# Minibinder design against phosphoheptose isomerase

The target is a bacterial phosphoheptose isomerase, and the sequence used here may cover only part of the protein.

Target sequence: MEQWTKKALLLRQNDKTLFFAGNGASASMASHFSADVAKNAGIRTWVFTDPALLTAVSNDLSYEDSYAEPIKWFMKGGDMLVAISSSGNSPNIVRAVKSALQQGGTVVTLSGMREDNSIRQLGHLNFYLPGNTYGLAETGHAAILHYWMDTIEK

The starting binder has 87 residues: SEEEMKEEIAEAFLNVLEEMMRRIKDNDDDDDDDDDDYDSDDDIELLKQLSNMVVYVSYKDGDDYKEVPVVIKISYDGGDIKQEVEN

Modelled complex:
Amino acid sequence: MEQWTKKALLLRQNDKTLFFAGNGASASMASHFSADVAKNAGIRTWVFTDPALLTAVSNDLSYEDSYAEPIKWFMKGGDMLVAISSSGNSPNIVRAVKSALQQGGTVVTLSGMREDNSIRQLGHLNFYLPGNTYGLAETGHAAILHYWMDTIEK
Amino acid sequence: SEEEMKEEIAEAFLNVLEEMMRRIKDNDDDDDDDDDDYDSDDDIELLKQLSNMVVYVSYKDGDDYKEVPVVIKISYDGGDIKQEVEN
């Protein structure tokens, strides 16, 4: 958490952007924490779930690239992606992580369920919560994100 | 440090568990309807799972990859939740 908090404060100091990405309940968490971090910590944040953007990329290219392509358009070196996937195997999240790494971004992942999930060890900092339910993963991810947001407000 | 990271993760889970415990208690105490039609067993099972789990934190340290298991054991004592951190 200390490294993550330090890197987030550097984002603010250097006028960099923090991106969140997730599907389903993790998309809700991404939007919620994007808003809270911007409002309470003064860091520029972004999510990729605007209906025009999401449907255009998904329909015209692919759903698997629904976050990876906007990351190519918007992310700069020194930016950060927080990728949230309960399964750790969602194809559009896996591609988003890889795209963010290619852009020179710092990547933090939150995953659960299977020990061998795809994103568990792809980021610079990774949180894996073993379990067999979405509820456990989602609640544990919210706990980590909530605590981290509280540390960066200071 | 690795020790500070374990303490931070355990505190993050403690914060959520305290809030879950408060919500369960408020429902039981203030239920105007039917006290047994509300099934809190799912919330209690989630609470139990969160209080006894491991979070694996991995990161790169120079050329090396590190993985730290953070064991979370949180016990309930007299209406309070107490956190224990283990290596």
């Amino acid at each position: 958490m200390e490294q993550w908090t330090k890197k987030a404060l550097l984002l603010r100091q250097n006028d960099k952007t923090l991106f969140f990405a997730g599907n389903g309940a993790s998309a809700s968490m991404a939007s919620h924490f994007s808003a809270d971090v911007a409002k309470n910590a003064g860091i520029r944040t972004w999510v990729f779930t605007d209906p025009a953007l999401l449907t255009a990329v998904s329909n015209d290219l692919s759903y698997e690239d629904s976050y990876a392509e906007p990351i190519k358009w918007f992310m700069k070196g020194g930016d950060m992606l927080v990728a949230i996937s309960s399964s750790g195997n969602s194809p559009n999240i896996v591609r988003a992580v890889k795209s963010a790494l290619q852009q020179g971004g710092t990547v933090v992942t939150l995953s659960g369920m299977r020990e061998d999930n795809s994103i568990r060890q792809l980021g610079h900092l990774n949180f894996y919560l073993p379990g067999n339910t979405y509820g456990l993963a989602e609640t544990g991810h919210a706990a980590i994100l909530h605590y981290w947001m509280d540390t960066i407000e200071k | 440090s690795e020790e500070e990271m374990k303490e931070e993760i355990a505190e993050a889970f403690l914060n959520v568990l305290e809030e879950m415990m408060r919500r369960i208690k408020d429902n039981d105490d203030d239920d105007d309807d039917d006290d047994d039609d509300y099934d809190s067993d799912d919330d209690i099972e989630l609470l139990k799972q969160l209080s006894n789990m491991v979070v694996y934190v991995s990161y790169k340290d120079g050329d090396d990859y590190k993985e730290v298991p953070v064991v979370i054991k949180i016990s309930y004592d007299g209406g309070d939740i107490k956190q224990e951190v283990e290596n």

The site on the target comprises a strand from L125 to L129, its flanking loops, a helix running through L136, T139, G140, A143, I144 and Y147, and the nearby N-terminus, R120 and Q121. The binder faces it with two helices and two strands.

All structures and effects here are computed, with each outcome resting on how a structure prediction rates the interface. Each design mutates the incumbent, meaning the best binder so far, and is compared with it. All mutations are in the binder.

## S1A and Y59M

Binder S1 only grazes target E2, while Y59, in the first strand, rests against target L125. With alanine and methionine in their places, the design underperforms in silico and has no reliable bound structure. Losing the broad aromatic ring beside L125 is a plausible cause, though the two mutations are not tested separately.

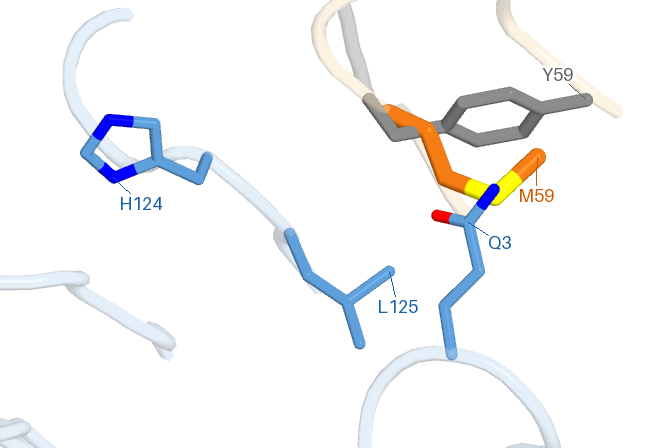
Y59M beside target Q3, H124 and L125, with the old side chain gray, the new one orange and target residues blue. Only one of the repeated predictions is pictured each time, with dashes for its possible hydrogen bonds; a bond that most other predictions lack is treated as absent in the text.

## S1H, E11F, V55W and Y65L

Binder S1 lies near target E2, E11 leans on target Y147, V55 meets target L129, and Y65 contacts target Q121. Together the mutations are predicted to be damaging, and the model cannot place the binder with confidence. Tryptophan may be too large for the space valine fills, but any of the four could contribute.

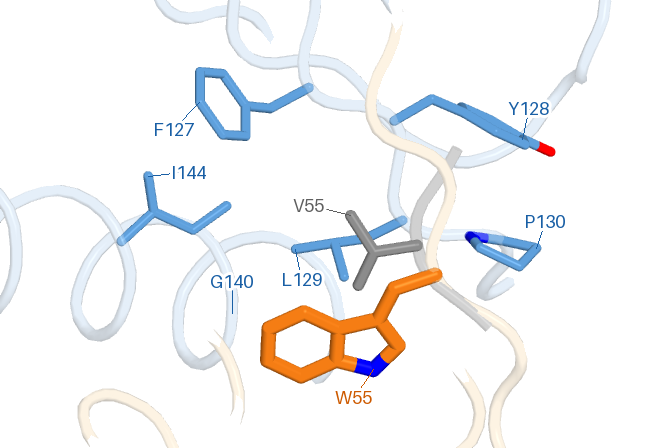
V55W with target F127, Y128, L129, P130, G140 and I144.

## D37K and K60E

Binder D37 sits in a loop with no lasting target contact, and K60 brushes target H124. After both charges are reversed, predicted binding is essentially unchanged, so the incumbent stays. K37 remains uninvolved, and E60 only skims target Q3 and H124. Hydrogen bonds from the binder's S58 backbone to target N126 and from binder E67 to target Q121 disappear, which suggests that they matter little.

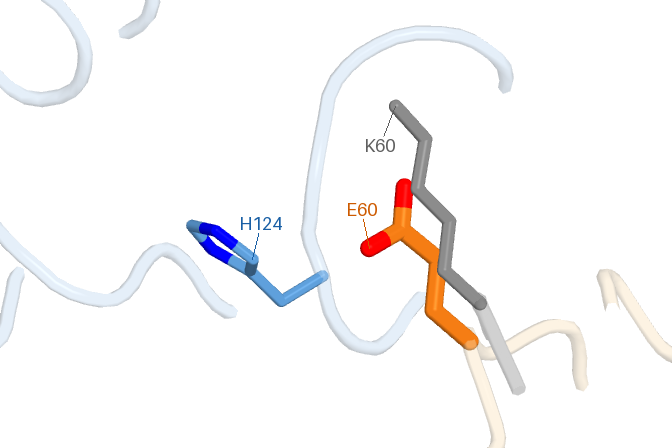
K60E next to target H124.

## E8D, Y56F, K60P and Y65R

Binder E8 lies against target M1 and Y147 and hydrogen-bonds to the backbone of target E2. Y56 pairs its backbone with target Y128 and rests on that residue and P130. K60 is at the edge of target H124, and Y65 touches target Q121.

The combination is predicted to be tolerated, without displacing the incumbent. D8 hydrogen-bonds to target Y147 instead of E2, and F56 keeps the tyrosine's contacts, so that hydroxyl seems dispensable. P60 settles against target H124. R65 contacts target Q121 and L122 and hydrogen-bonds to N126 and the backbones of Q121 and G123. The same S58 and E67 bonds are lost as in the previous design, perhaps offsetting these additions.

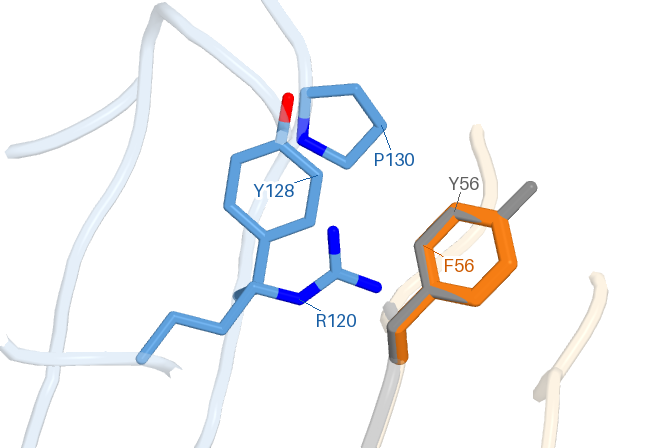
Y56F with target R120, Y128 and P130.

## F13L, M53E, Y56H and S58P

Binder F13 nestles among target L129, G140 and I144, and M53 covers target L129 and L136. Y56 and S58 pair their backbones with target Y128 and N126, respectively. Predicted binding is sharply reduced, and no credible complex emerges.

Several causes are possible. Leucine fills less space than phenylalanine, glutamate puts a charge against nonpolar side chains, and proline lacks the backbone NH used in strand pairing.

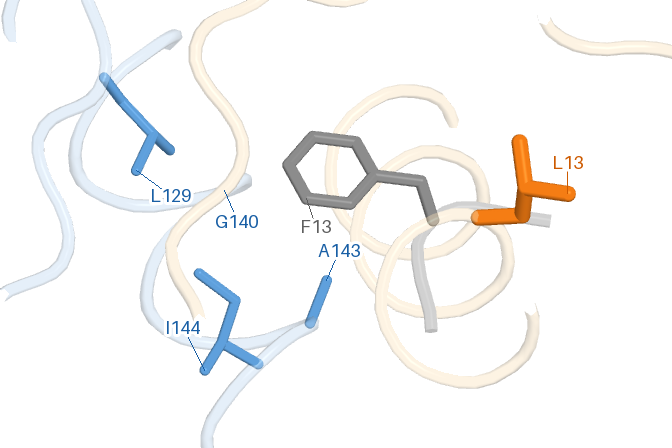
F13L, with the variant laid onto the incumbent's pose, among target L129, G140, A143 and I144.

## S1G, V16L, V54T and D80E

Binder V16 contacts target A143. S1 makes a glancing contact with target E2, as V54 does with target Y128 to P130, while D80 has no steady partner. This design performs about like the incumbent in silico and is not kept. L16 reaches target T139 as well as A143, T54 stays peripheral, and neither G1 nor E80 engages the target. There appears to be room for a longer side chain at position 16.

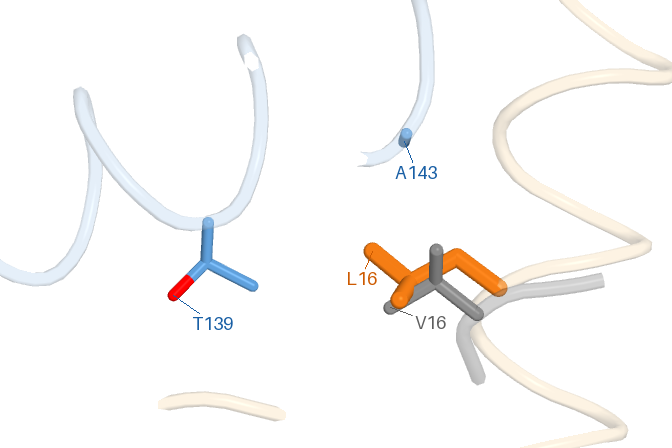
V16L beside target T139 and A143.

## A12F and L46T

Binder A12, in the first helix, sits against target Y147, and L46, in the second, covers target L136 and T139. The mutant is predicted to bind more weakly, and its placement is uncertain. Phenylalanine may crowd the closely apposed helices, or the shorter, more polar threonine may leave L136 poorly covered.

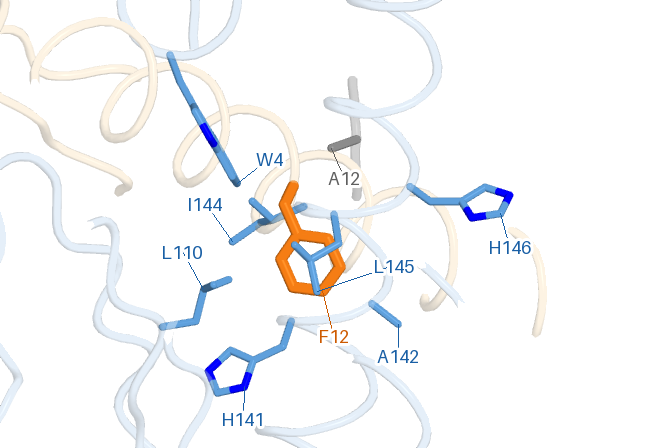
A12F, with the variant superposed on the incumbent's pose, near target W4, L110, H141, A142, I144, L145 and H146.

## E8D, V16Q and Q83R

Binder E8 contacts target M1, Y147 and the E2 backbone, V16 touches target A143, and Q83 lies in a loop with no consistent contact. The design outperforms the incumbent in silico, and all three mutations carry forward.

D8 stays against target M1 and Y147 and hydrogen-bonds to the tyrosine. Q16 spans target T139 and A143, while R83 finds no partner. The D8 bond and a similar reach from L16 both appeared earlier without a net gain, so neither clearly explains this one. Glutamine's polar tip may suit a partly exposed position better than leucine does.

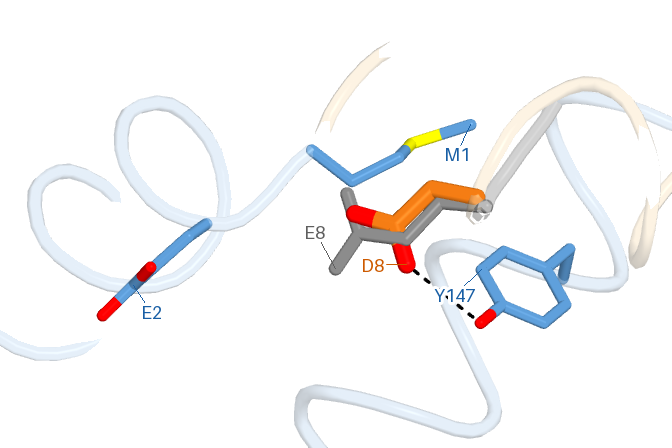
E8D with target M1, E2 and Y147.

## E4K and M5L

Binder E4 places a negative charge close to target E2, and M5 lightly touches target M1. The pair of mutations is predicted to be advantageous and gives the new incumbent. K4 and L5 make only light contact with those same residues. Replacing repulsion with a complementary charge probably helps, although a contribution from M5L cannot be excluded.

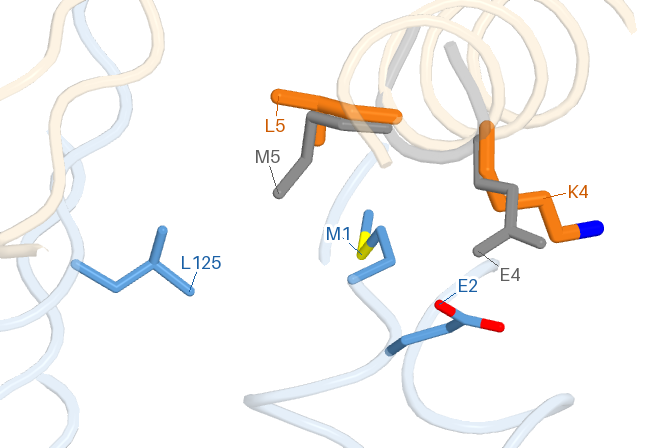
E4K and M5L near target M1, E2 and L125.

## K4L, V55L and S58A

Binder K4 lies beside target E2, V55 rests on target L129, and S58 hydrogen-bonds through its backbone to target N126. The design underperforms severely in silico, with no dependable binding mode. It gives up the positive charge and a β-branched residue well suited to a strand, and alanine also favors strands only weakly. Both replacements of V55 occur in losing designs, but always alongside other mutations.

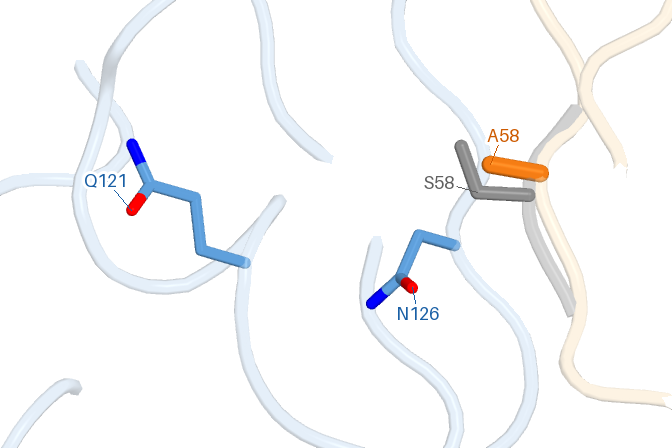
S58A beside target Q121 and N126.

## K4A and V57I

Binder K4 is again the neighbor of target E2, and V57 fits against target F127. This variant is predicted to bind much more weakly, and the model settles on no convincing complex. Isoleucine's extra carbon may disrupt a snug fit between the strands. Alternatively, since this design and the previous one both lose K4, the positive charge itself may matter beyond removing repulsion.

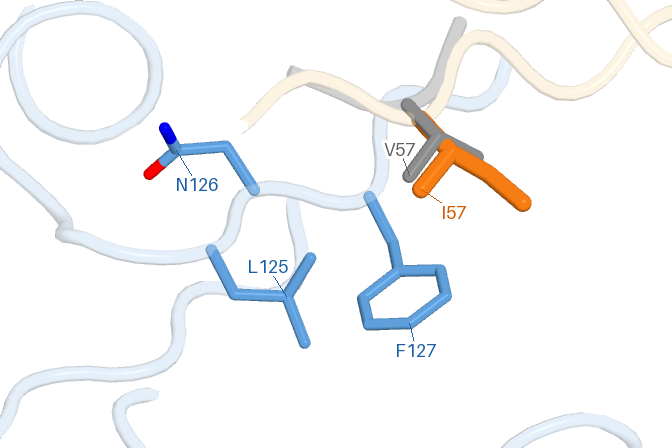
V57I with target L125, N126 and F127.

## E11S and S58M

Binder E11 leans on target Y147, and S58 pairs with target N126. Both mutations together are predicted to be tolerated, leaving the incumbent in place. S11 still touches the tyrosine, and M58 keeps the backbone-to-backbone bond. Position 58 therefore seems to depend more on its backbone than on the serine hydroxyl, so the earlier loss with S58A may owe more to its companion mutations.

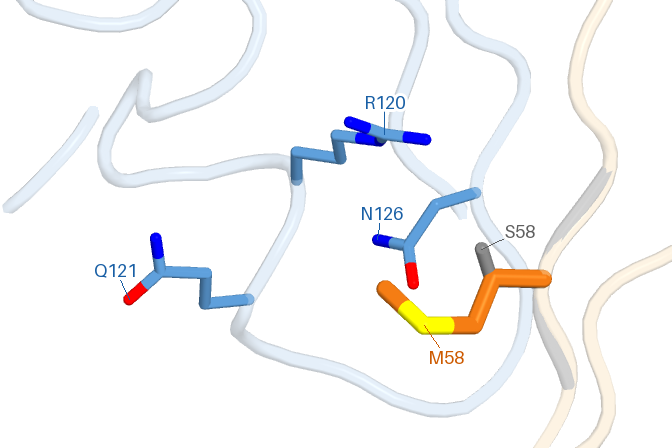
S58M near target R120, Q121 and N126.

## E7Q, D26E, K60E and I81V

Binder E7, D26 and I81 have no persistent target contacts, whereas K60 in this incumbent pairs its backbone with target H124. Predicted binding is improved, and all four mutations are retained. Q7, E26 and V81 remain out of contact, and E60 loses the backbone bond, only brushing H124. The contacts do not explain the gain.

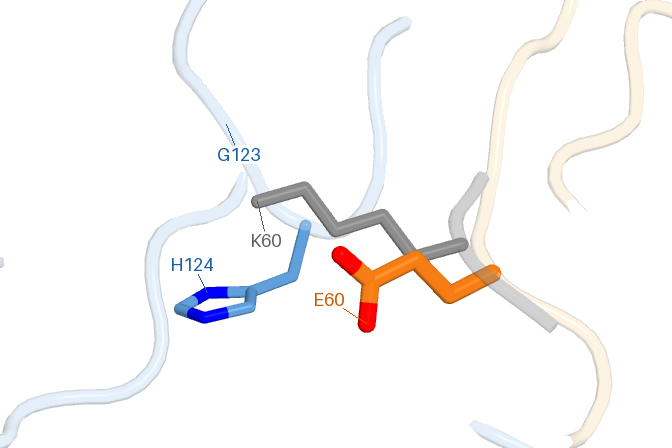
K60E beside target G123 and H124.

## E60N and Y76I

Binder E60 has only a slight contact with target H124, and Y76 sits in a loop without a steady one. The design is predicted to bind more tightly and becomes the incumbent.

N60 restores backbone pairing with target H124, while I76 stays uninvolved. Binder Y59 now also contacts target Q3, and the S1 backbone hydrogen-bonds to target E2. A better-seated strand end may contribute, although Y76I could act indirectly.

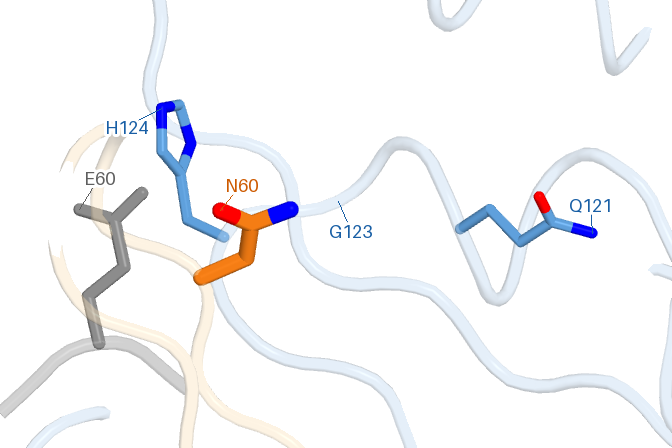
E60N with target Q121, G123 and H124.

## D35E, L50M and N60E

Binder D35 has no regular target partner, L50 covers target L136 and T139, and N60 pairs with target H124. These mutations are predicted to be damaging and are dropped.

E35 makes no steady contact, and M50 extends to target G140, which binder F13 no longer touches. E60 loses the backbone pairing, and the contacts gained by binder S1 and Y59 vanish. This mirrors the previous design and hints that asparagine suits position 60, though methionine may also disturb F13. The pairing cannot be the whole explanation, since an earlier design gained while losing it.

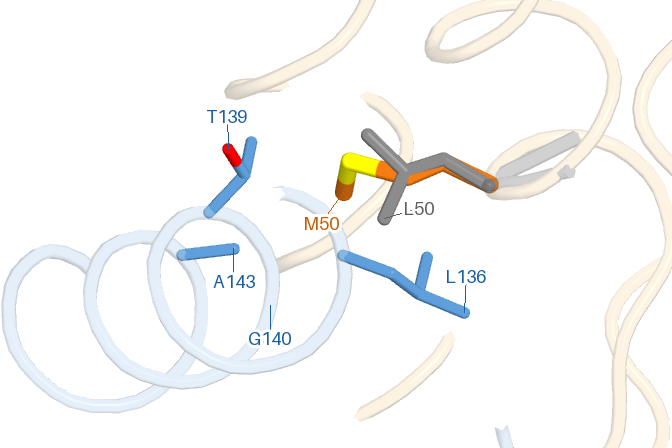
L50M with target L136, T139, G140 and A143.

## What the predictions favor

The best design overall comes from the E60N and Y76I step. Relative to the start, it carries E4K, M5L, E7Q, E8D, V16Q, D26E, K60N, Y76I, I81V and Q83R. It outperforms the start in silico by a wide margin and has a confidently modelled interface.

Final sequence: SEEKLKQDIAEAFLNQLEEMMRRIKENDDDDDDDDDDYDSDDDIELLKQLSNMVVYVSYNDGDDYKEVPVVIKISIDGGDVKREVEN

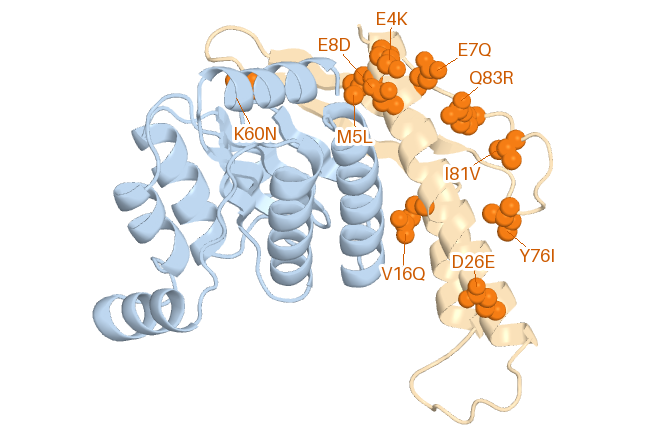
The final complex, with the target pale blue, the binder pale orange and side chains that differ from the start as orange spheres.

Because mutations come in groups, preferences at single positions are inferences. The predictions favor a binder strand that pairs through positions 56, 58 and 60 with target Y128, N126 and H124. Tyrosine or phenylalanine serves at 56, serine or methionine at 58, and asparagine looks preferable at 60.

Nonpolar contacts carry much of the remaining interface. Binder M53 and V55 cover target L129, I9 and V57 meet F127, and Y59 rests on L125. Binder F13 fits against target G140 and I144, L46 and L50 cover L136 and T139, and the small A12 sits against Y147. At the polar rim, the predictions favor binder K4 beside target E2, D8 bonded to Y147, Q16 over T139 and A143, and E67 in a salt bridge with R120.

They argue against an acidic residue beside target E2, larger side chains at binder positions 12, 55 and 57, and smaller or more polar ones at 13, 46 and 53. Proline in the middle of the paired strand is also best avoided.